Biochemist: Which surface of the target, a DUF3791 domain-containing protein from the FCB group, does this antibody Fv cover?

Structural biologist: A mostly helical face with a short connecting loop, rich in aromatic and hydroxyl-bearing side chains. The structures and outcomes are all model-based predictions, with no experimental test behind them.

Biochemist: The target sequence is: MTYEQLDFTTYCIGLLACRLGMNQRDVYDKLKESSILDDYIVKAYEVLHTFSSDYIADDLLGYMKEKGVIE

The starting heavy and light chains, each numbered sequentially, are: VH: QVQLVQSGAEMKKPGSSVKVSCKASGGSFNKFNIDWVRQAPGQGLEWMGGINRDFGTTKYAEKFQGRLTITADRATNTAYMELSSLRFEDTAIYYCARDSAEYQALGNMAYWGQGTLVTVSS VL: DIVMTQSPLSLPVTPGEPASISCRSNQSLEYGGGKTALNWYLQRPGQSPQVLIYFVYKQAPGVPDRFSGSGSGTDFTLKISRVEAEDVGVYYCMQIAQLPPTFGPGTKVDIK

Backbone model:
């Protein structure tokens, strides 16, 4: 994981924590459990970091629902 | 409805600079990415660069790095591009574009300005 | 940079008939999560480009149902189920899977 990927991952966790009303550790755990963190957020950094905050938050929420880690 | 209005046509000499403006009406640039694309006469489309409003980062195609500057003014809802050291090959129509609320990403160009013809000649 | 190609470069059409435009990339446009970063644009004569399709399949608002996209990986198709006279112009595919975004060379659609 590069420094830029880590910075972006932390940013995404913060966005989702705000949207879900959860602490960041619980968001991290759900993203790790679903493999979204490693296989999407980190791996697709080159595309995802060009997205706006509202778009990436909605996209990640949808993906988490699809994976069954949130309602 | 979002409408992007660009500044008027420019006649420039080689070695000079041009600054093109792009003003949004019926919407705001504050949350949206703005991209610049050019089209030489009879040619296809070429992405030049863009600005991500959320991160405040600017990206440039490598061939324009060092002579293209993209900025935005939140107060006037206007984006700018400035291309320096103009050459005859820079003669083109220059477009600005904004993404949609549905697909907000740099390069995801939904709404386009009318274009600004920049002609570089001696 | 990802190189995009299109086929054919010129496509004469008869109104009422289907039409198909091919787009190819020299690298996969898949970026993760089952998603592929390929858009289609139409530039009508004397006009700015307009988006038709996002992310291979997703029709932009206000675009007629006769336009559809398909494909995966490096091979993509835009289909017009019934060509209308207003469909003339140059069609471009474009990738955003990697900066810089790059366009195909365009396919000029004309009424024959």
């Amino acid at each position: 994981m590069t420094y830029e990927q880590l910075d972006f991952t932390t940013y995404c966790i913060g966005l989702l924590a705000c949207r879900l009303g959860m602490n960041q550790r619980d968001v991290y755990d759900k993203l790790k459990e679903s493999s979204i963190l490693d296989d999407y957020i980190v791996k697709a950094y080159e595309v995802l970091h060009t997205f706006s905050s509202d778009y990436i938050a909605d996209d990640l929420l949808g993906y988490m629902k699809e994976k069954g880690v949130i309602e | 409805q979002v409408q992007l209005v660009q500044s008027g046509a420019e006649m420039k000499k080689p070695g000079s600079s041009v600054k093109v403006s792009c003003k949004a009406s019926g919407g705001s640039f504050n949350k949206f990415n703005i991209d610049w694309v050019r089209q030489a006469p009879g040619q296809g489309l070429e992405w030049m660069g863009g600005i991500n409003r959320d991160f405040g980062t600017t990206k440039y195609a490598e061939k324009f790095q060092g002579r293209l500057t993209i900025t935005a003014d939140r107060a006037t809802n206007t984006a700018y591009m400035e291309l320096s050291s103009l050459r005859f090959e820079d003669t083109a129509i220059y477009y600005c574009a904004r993404d949609s609320a549905e697909y907000q990403a740099l390069g995801n160009m939904a709404y386009w300005g009318q274009g600004t013809l920049v002609t570089v000649s001696s | 940079d990802i190189v995009m190609t299109q086929s054919p470069l010129s496509l004469p059409v008869t109104p009422g008939e289907p039409a198909s435009i091919s787009c190819r990339s020299n690298q996969s446009l898949e970026y993760g999560g089952g998603k592929t970063a390929l858009n289609w644009y139409l530039q009508r004569p004397g006009q700015s480009p307009q988006v038709l399709i996002y992310f291979v399949y997703k029709q932009a608002p206000g675009v007629p149902d006769r336009f559809s996209g398909s494909g995966s990986g490096t091979d993509f198709t835009l289909k017009i189920s019934r060509v209308e006279a207003e469909d003339v112009g140059v069609y471009y595919c474009m990738q955003i899977a990697q900066l810089p975004p790059t366009f195909g060379p365009g396919t000029k659609v004309d009424i024959k």

How do they meet the target?

Structural biologist: Heavy CDR-H2 and CDR-H3 gather around the target's Thr50, Phe51, Ser52, Ser53 and Tyr55, with heavy Phe55 reaching target Phe8 and Tyr11. Light CDR-L1 lies against target Tyr40, Ala44 and Val47.

Biochemist: What does the first trial, heavy Tyr103Met in CDR-H3, do?

Structural biologist: It is predicted to be neutral. Methionine packs against target Tyr55 just as tyrosine does, so this contact apparently needs no aromatic ring. The starting design remains the running best.

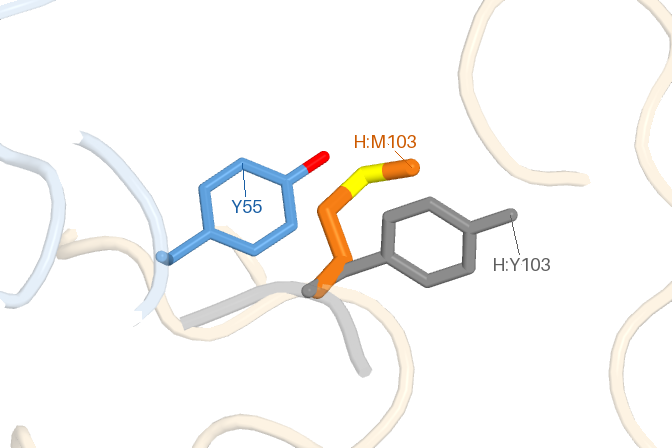
Heavy Tyr103Met beside target Tyr55, with the old side chain gray, the new one orange and target residues blue. Dashes in these pictures mark polar contacts in a single prediction; the text counts only contacts that most of the models share.

Biochemist: And heavy Lys59Pro with light Gly32Asp and Leu99Gly?

Structural biologist: Computed binding goes down, and the model cannot place the variant reliably. In the running best, heavy Lys59 grazes target His49, light Gly32 grazes target Tyr40, and light Leu99 rests on target Thr50. Glycine would give up that packing and proline would constrain the backbone, but no single mutation can be blamed.

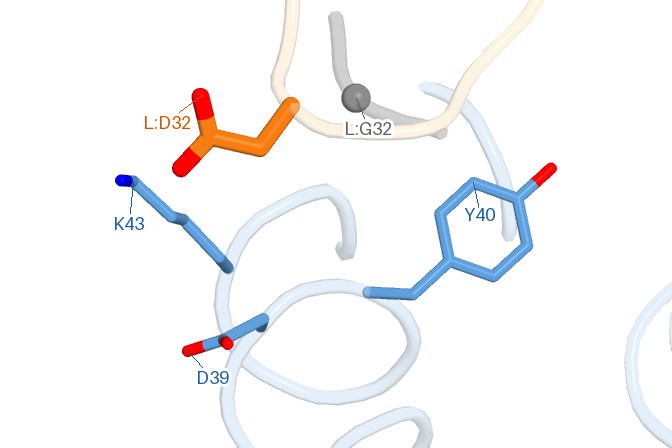
Light Gly32Asp, overlaid on the earlier pose, near target Asp39, Tyr40 and Lys43.

Biochemist: What about light Ile96Pro in CDR-L3?

Structural biologist: That is a predicted gain, and it becomes the running best. Isoleucine only brushes target Val47, and proline makes no lasting contact, so any benefit is probably indirect, perhaps through loop shape. Heavy Arg53 now packs on target Ser52, and heavy Tyr103 on target Phe51. Meanwhile, heavy Lys31 loses its salt bridge to target Asp54, and heavy Gln104 and Leu106 stop packing on target Ser52 and Thr50, respectively.

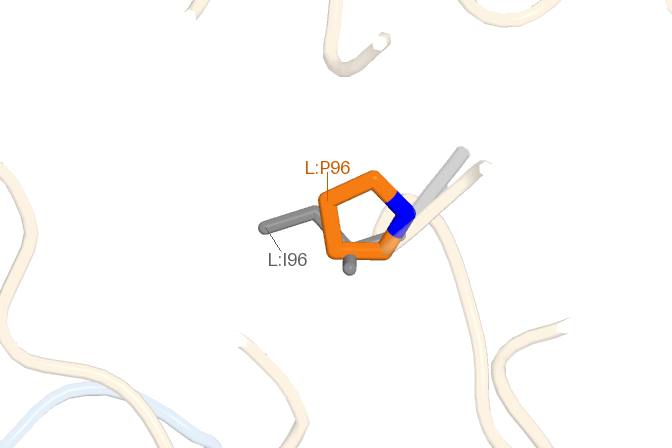
Light Ile96Pro, with no target residue close enough to be drawn.

Biochemist: How does light Tyr31Leu, in CDR-L1, fare?

Structural biologist: It is predicted to be strongly deleterious. The tyrosine lies against target Tyr40 and Val47, and with leucine no dependable pose emerges. Hydrophobicity alone seems insufficient; the broad, flat ring may be what fits this helix surface.

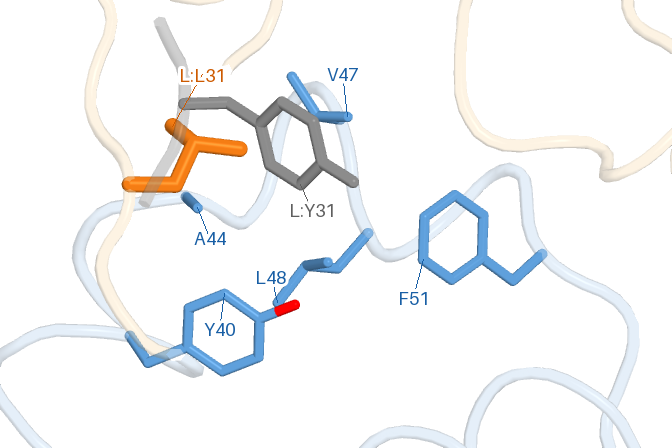
Light Tyr31Leu near target Tyr40, Ala44 and Val47.

Biochemist: Suppose heavy Ser28Thr, Gln104Ile and Ala105Ile come together.

Structural biologist: Computed binding falls sharply, leaving the pose uncertain. Heavy Ser28 has no stable contact, but heavy Gln104 makes a backbone-to-backbone hydrogen bond with target Ser52 and packs on target Tyr55, while heavy Ala105 sits against target Thr50 and Phe51. Branched isoleucines could crowd this close approach, though the trial doesn't separate the mutations.

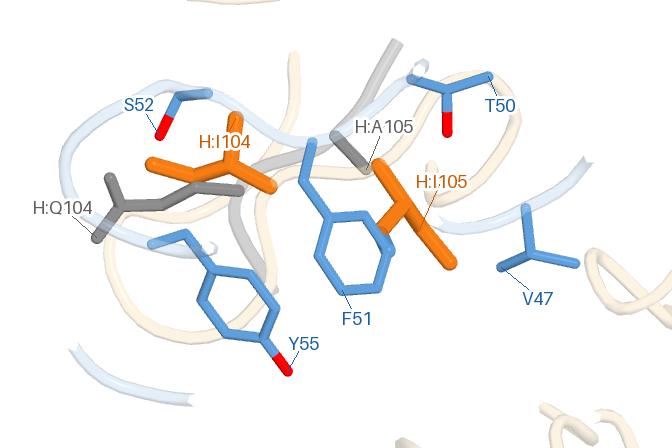
Heavy Gln104Ile and Ala105Ile near target Thr50, Phe51, Ser52 and Tyr55.

Biochemist: What happens with heavy Asp54Tyr in CDR-H2?

Structural biologist: A large predicted loss. The aspartate packs on target Ser52 and Ser53 and hydrogen-bonds to both the backbone and side chain of Ser53. The tyrosine variant has no trustworthy placement, plausibly because a bulky ring cannot reproduce a carboxylate's hydrogen bonds.

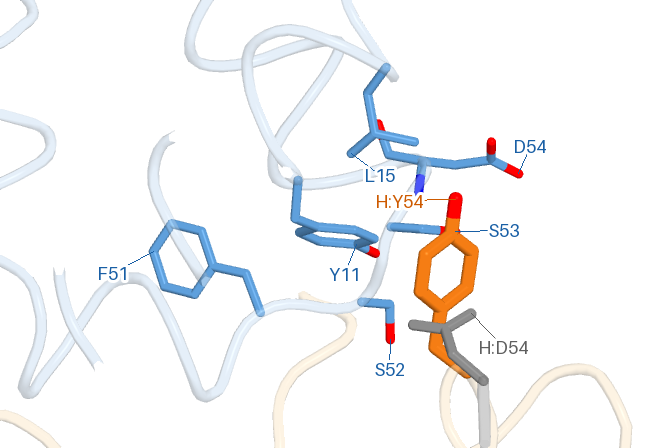
Heavy Asp54Tyr, overlaid on the earlier pose, near target Tyr11, Ser52 and Ser53.

Biochemist: And light Tyr31His?

Structural biologist: The variant is much less likely to bind, by the model, which finds no secure pose. Histidine is aromatic but smaller and more polar, so it may cover target Tyr40 and Val47 less well than tyrosine.

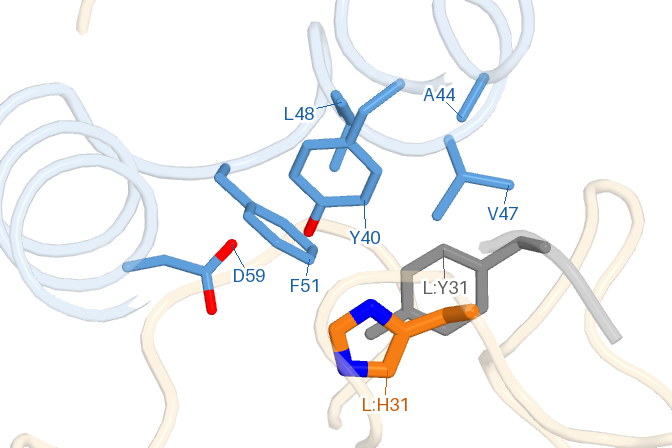
Light Tyr31His near target Tyr40, Val47 and Leu48.

Biochemist: What does heavy Asp54Ser do?

Structural biologist: Computed binding goes down, less steeply than with tyrosine, and the placement is again doubtful. Serine can hydrogen-bond, but its short, uncharged side chain probably cannot hold target Ser53 as the carboxylate does.

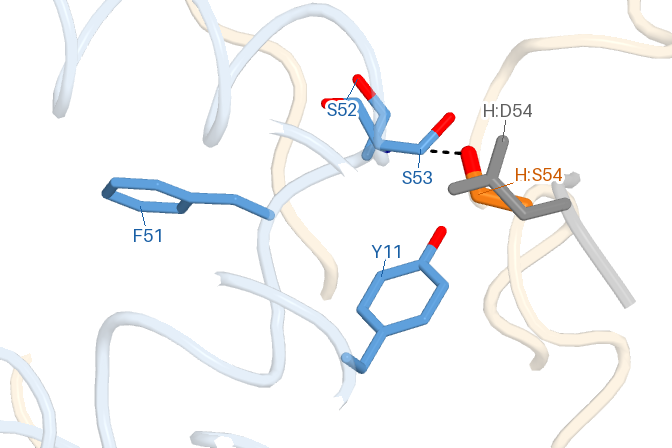
Heavy Asp54Ser near target Ser52 and Ser53.

Biochemist: How about light Gly32Trp in CDR-L1?

Structural biologist: That is predicted to be highly deleterious, with no convincing pose. The glycine makes only glancing contact with target Tyr40, yet that need not mean there is room to fill. The loop may depend on glycine's small size or unusual backbone freedom.

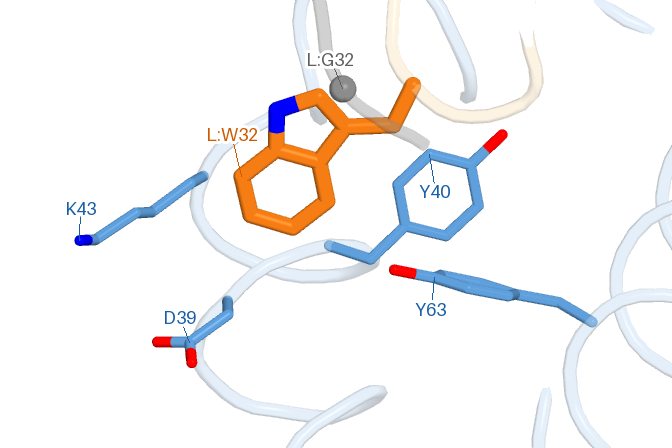
Light Gly32Trp near target Asp39, Tyr40, Lys43 and Tyr63.

Biochemist: And light Tyr31Gly?

Structural biologist: Computed binding drops steeply, and the model cannot settle on an arrangement. Glycine removes the whole side chain that covers target Tyr40 and Val47, which again suggests that the ring anchors this loop.

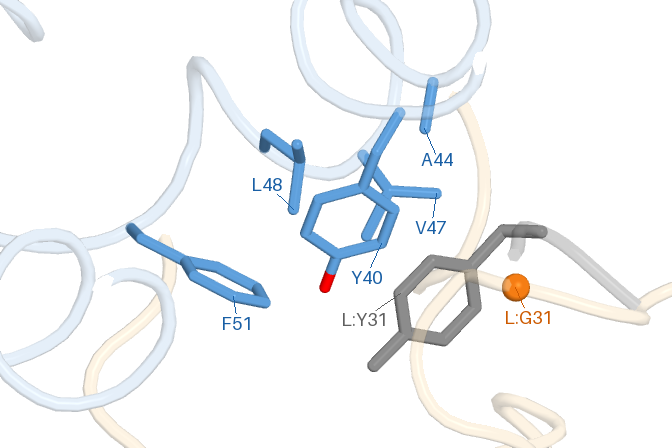
Light Tyr31Gly, overlaid on the earlier pose, near target Tyr40, Ala44 and Val47.

Biochemist: What comes of heavy Tyr103Glu with light Tyr31Asn and Gly33Asp?

Structural biologist: A large predicted loss, without a reliable pose. Polar side chains replace the ring of heavy Tyr103, on target Phe51 and Tyr55, and that of light Tyr31, on target Tyr40 and Val47. Light Gly33, which skims target Tyr40 and Tyr63, acquires a charge. Losing light Tyr31 might suffice, so the other mutations are hard to judge.

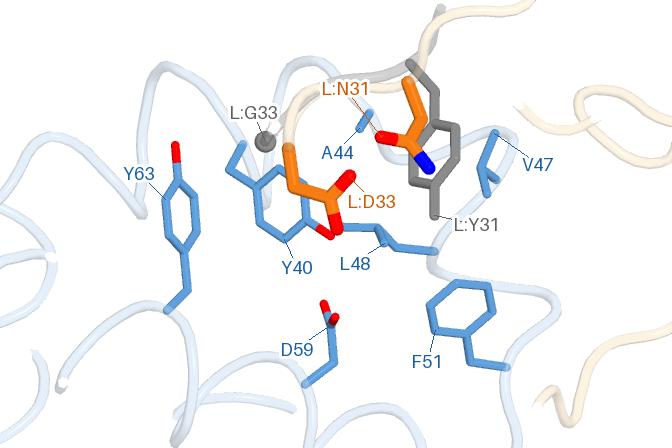
Light Tyr31Asn and Gly33Asp, overlaid on the earlier pose, near target Tyr40, Val47 and Tyr63.

Biochemist: What about heavy Gln104Ser in CDR-H3?

Structural biologist: Computed binding goes up sharply, making this the running best. Serine keeps the backbone hydrogen bond with target Ser52 and the packing on target Tyr55, and adds a hydrogen bond to Ser52 that glutamine lacks in the preceding design. Heavy Arg53 stops packing on that target serine. A compact hydroxyl seems to suit a spot where the backbones run so close.

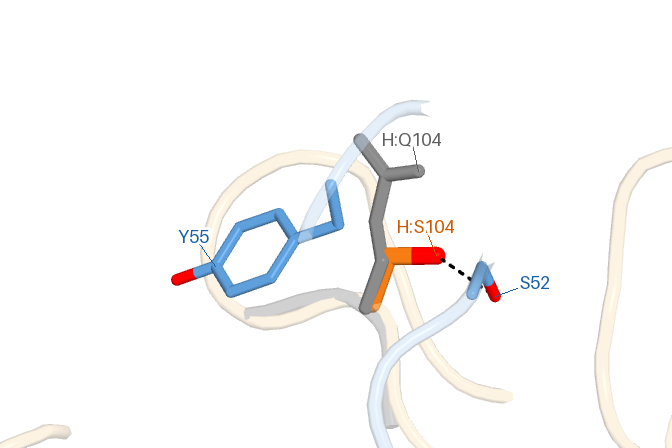
Heavy Gln104Ser beside target Ser52 and Tyr55.

Biochemist: And heavy Phe55Lys with light Tyr31Met and Gly33Ile?

Structural biologist: By the model, that variant is far less likely to bind, and its pose is unresolved. It gives up heavy Phe55's ring against target Tyr11, and light Tyr31's, which now spans target Tyr40, Ala44, Val47 and Leu48. It also adds bulk where light Gly33 passes target Tyr40 and Tyr63. Any of these could contribute.

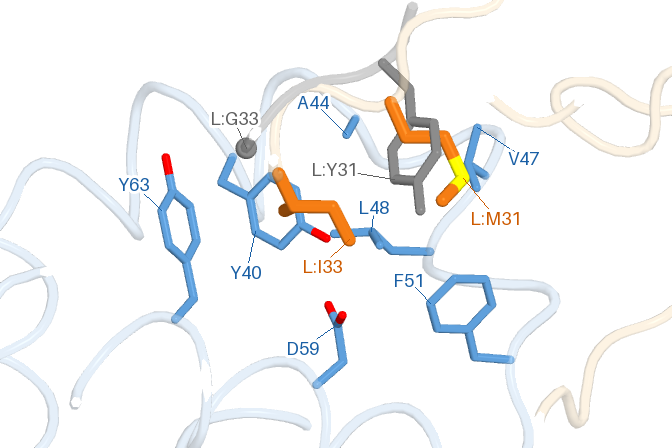
Light Tyr31Met and Gly33Ile, overlaid on the earlier pose, near target Tyr40, Val47 and Tyr63.

Biochemist: How does heavy Leu106Ser fare with light Tyr31Ile and Leu99Ser?

Structural biologist: The combination is predicted to be severely deleterious, and no clear pose results. Heavy Leu106 hydrogen-bonds to target Thr50 backbone to backbone, which serine could in principle preserve. Light Leu99 packs on that threonine, and light Tyr31 on the helix leading to it. Lost nonpolar surface is a plausible cause, but the shares are unknown.

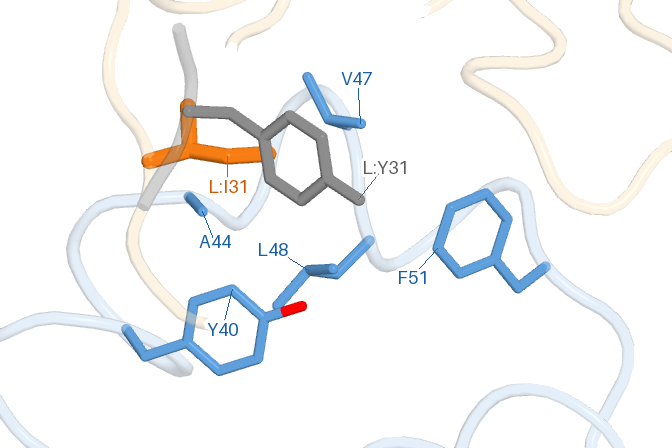
Light Tyr31Ile near target Tyr40, Ala44, Val47 and Leu48.

Biochemist: Then heavy Leu106Phe with light Gly32Trp and Gly33Arg?

Structural biologist: Computed binding goes far down, with no credible placement. Large side chains replace both light glycines beside target Tyr40, and a ring replaces heavy Leu106 at target Thr50. Crowding is possible, but light Gly32Trp alone already gives a large predicted loss, so we learn little about its companions.

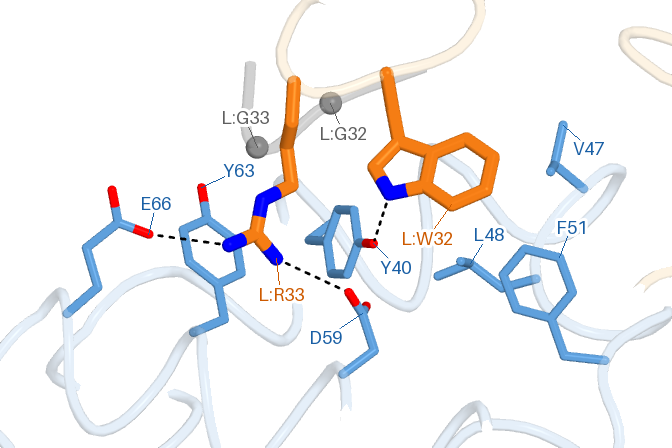
Light Gly32Trp and Gly33Arg near target Tyr40, Asp59, Tyr63 and Glu66.

Biochemist: What do heavy Asn52Leu, Asp54Glu and Ala105Gly do together?

Structural biologist: They are predicted to be beneficial, and all carry forward into the running best. Heavy Leu52 packs on target Thr50, where asparagine has no persistent contact. Heavy Glu54 keeps a carboxylate, along with the hydrogen bonds and packing at target Ser53. Heavy Gly105 only brushes target Thr50 and Phe51, where alanine packs.

Nearby, heavy Asn33 trades its hydrogen bond to target Ser52 for one to the Thr50 backbone, and heavy Lys59 packs on and hydrogen-bonds to target His49. Heavy Glu102 loses a backbone hydrogen bond to target Tyr55, and heavy Tyr103 leaves target Phe51. The fit around target Thr50 may improve, but no one mutation can take the credit.

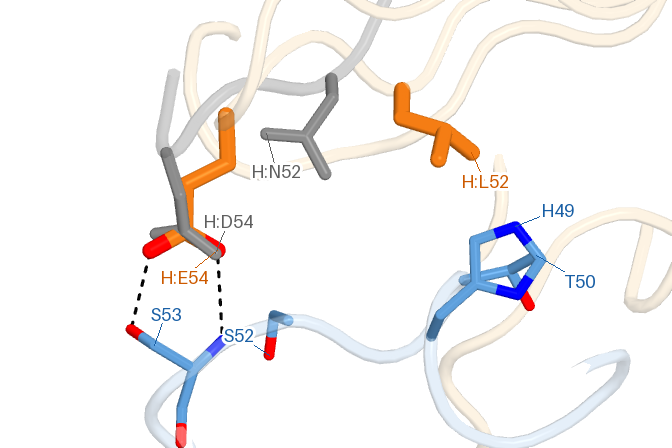
Heavy Asp54Glu and Asn52Leu near target His49, Thr50, Ser52 and Ser53.

Biochemist: And light Tyr31Asp?

Structural biologist: That brings a large predicted loss and an indeterminate pose. Here the tyrosine rests on target Ala44 and Val47, and a short, charged side chain is probably a poor match for those nonpolar groups.

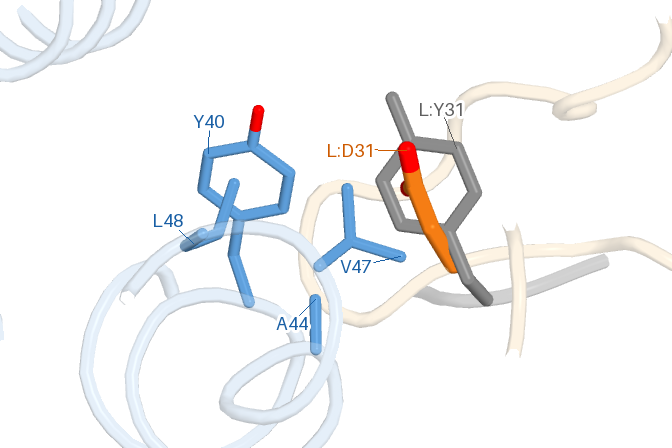
Light Tyr31Asp, overlaid on the earlier pose, near target Tyr40, Ala44 and Val47.

Biochemist: What about light Gly32Asn?

Structural biologist: Computed binding goes down substantially, although this variant does have a defined pose. Glycine lightly touches target Asp39, Tyr40, Lys43 and Ala44, whereas asparagine packs on Tyr40. However, light Gly33 loses its backbone hydrogen bond with target Asp39, light Lys35 leaves target Tyr40, and light Leu99 stops packing on target Glu46. A side chain here seems to unsettle its neighbors.

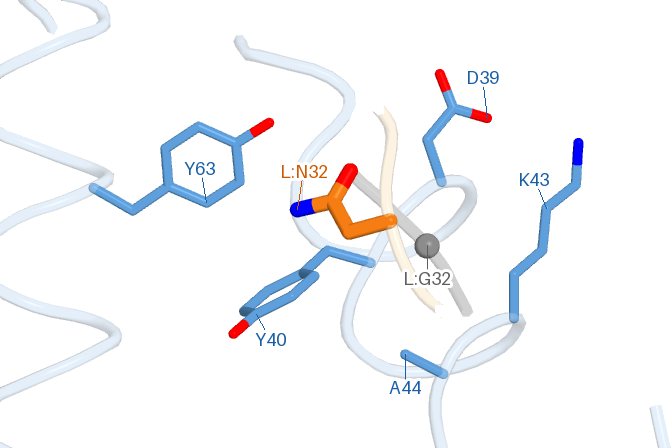
Light Gly32Asn near target Asp39, Tyr40, Lys43 and Ala44.

Biochemist: Which design is best overall?

Structural biologist: The one carrying light Ile96Pro and heavy Asn52Leu, Asp54Glu, Gln104Ser and Ala105Gly. It shows a large predicted gain over the start, and its interface is modelled with confidence.

Its sequences are: VH: QVQLVQSGAEMKKPGSSVKVSCKASGGSFNKFNIDWVRQAPGQGLEWMGGILREFGTTKYAEKFQGRLTITADRATNTAYMELSSLRFEDTAIYYCARDSAEYSGLGNMAYWGQGTLVTVSS VL: DIVMTQSPLSLPVTPGEPASISCRSNQSLEYGGGKTALNWYLQRPGQSPQVLIYFVYKQAPGVPDRFSGSGSGTDFTLKISRVEAEDVGVYYCMQPAQLPPTFGPGTKVDIK

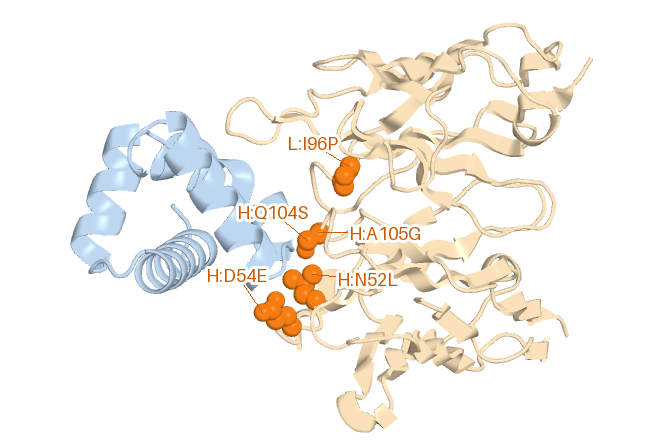
The whole final complex, with the target pale blue, the binder pale orange and side chains that differ from the start as orange spheres.

Biochemist: So what does this target want from a binder?

Structural biologist: The predictions favor a close fit along the target stretch from His49 to Tyr55. That means a carboxylate at heavy 54 for target Ser53, and a small serine at heavy 104 that hydrogen-bonds to the target's Ser52 backbone and packs on its Phe51 and Tyr55. Target Thr50 is held by heavy Leu52, Leu106 and Asn33, His49 by heavy Lys59, and Tyr11 by heavy Phe55, though none of these is varied alone.

On the light chain, they favor tyrosine at 31 against target Ala44 and Val47, glycine at 32, and proline at 96, probably for loop shape. Light Gly33, Lys35 and Leu99 complete that side, meeting target Asp39, Tyr40 and Glu46, respectively. The model disfavors replacing light Tyr31, adding a side chain at light 32, or removing the heavy 54 carboxylate, and every combination that enlarges light Gly33 also gives a predicted loss.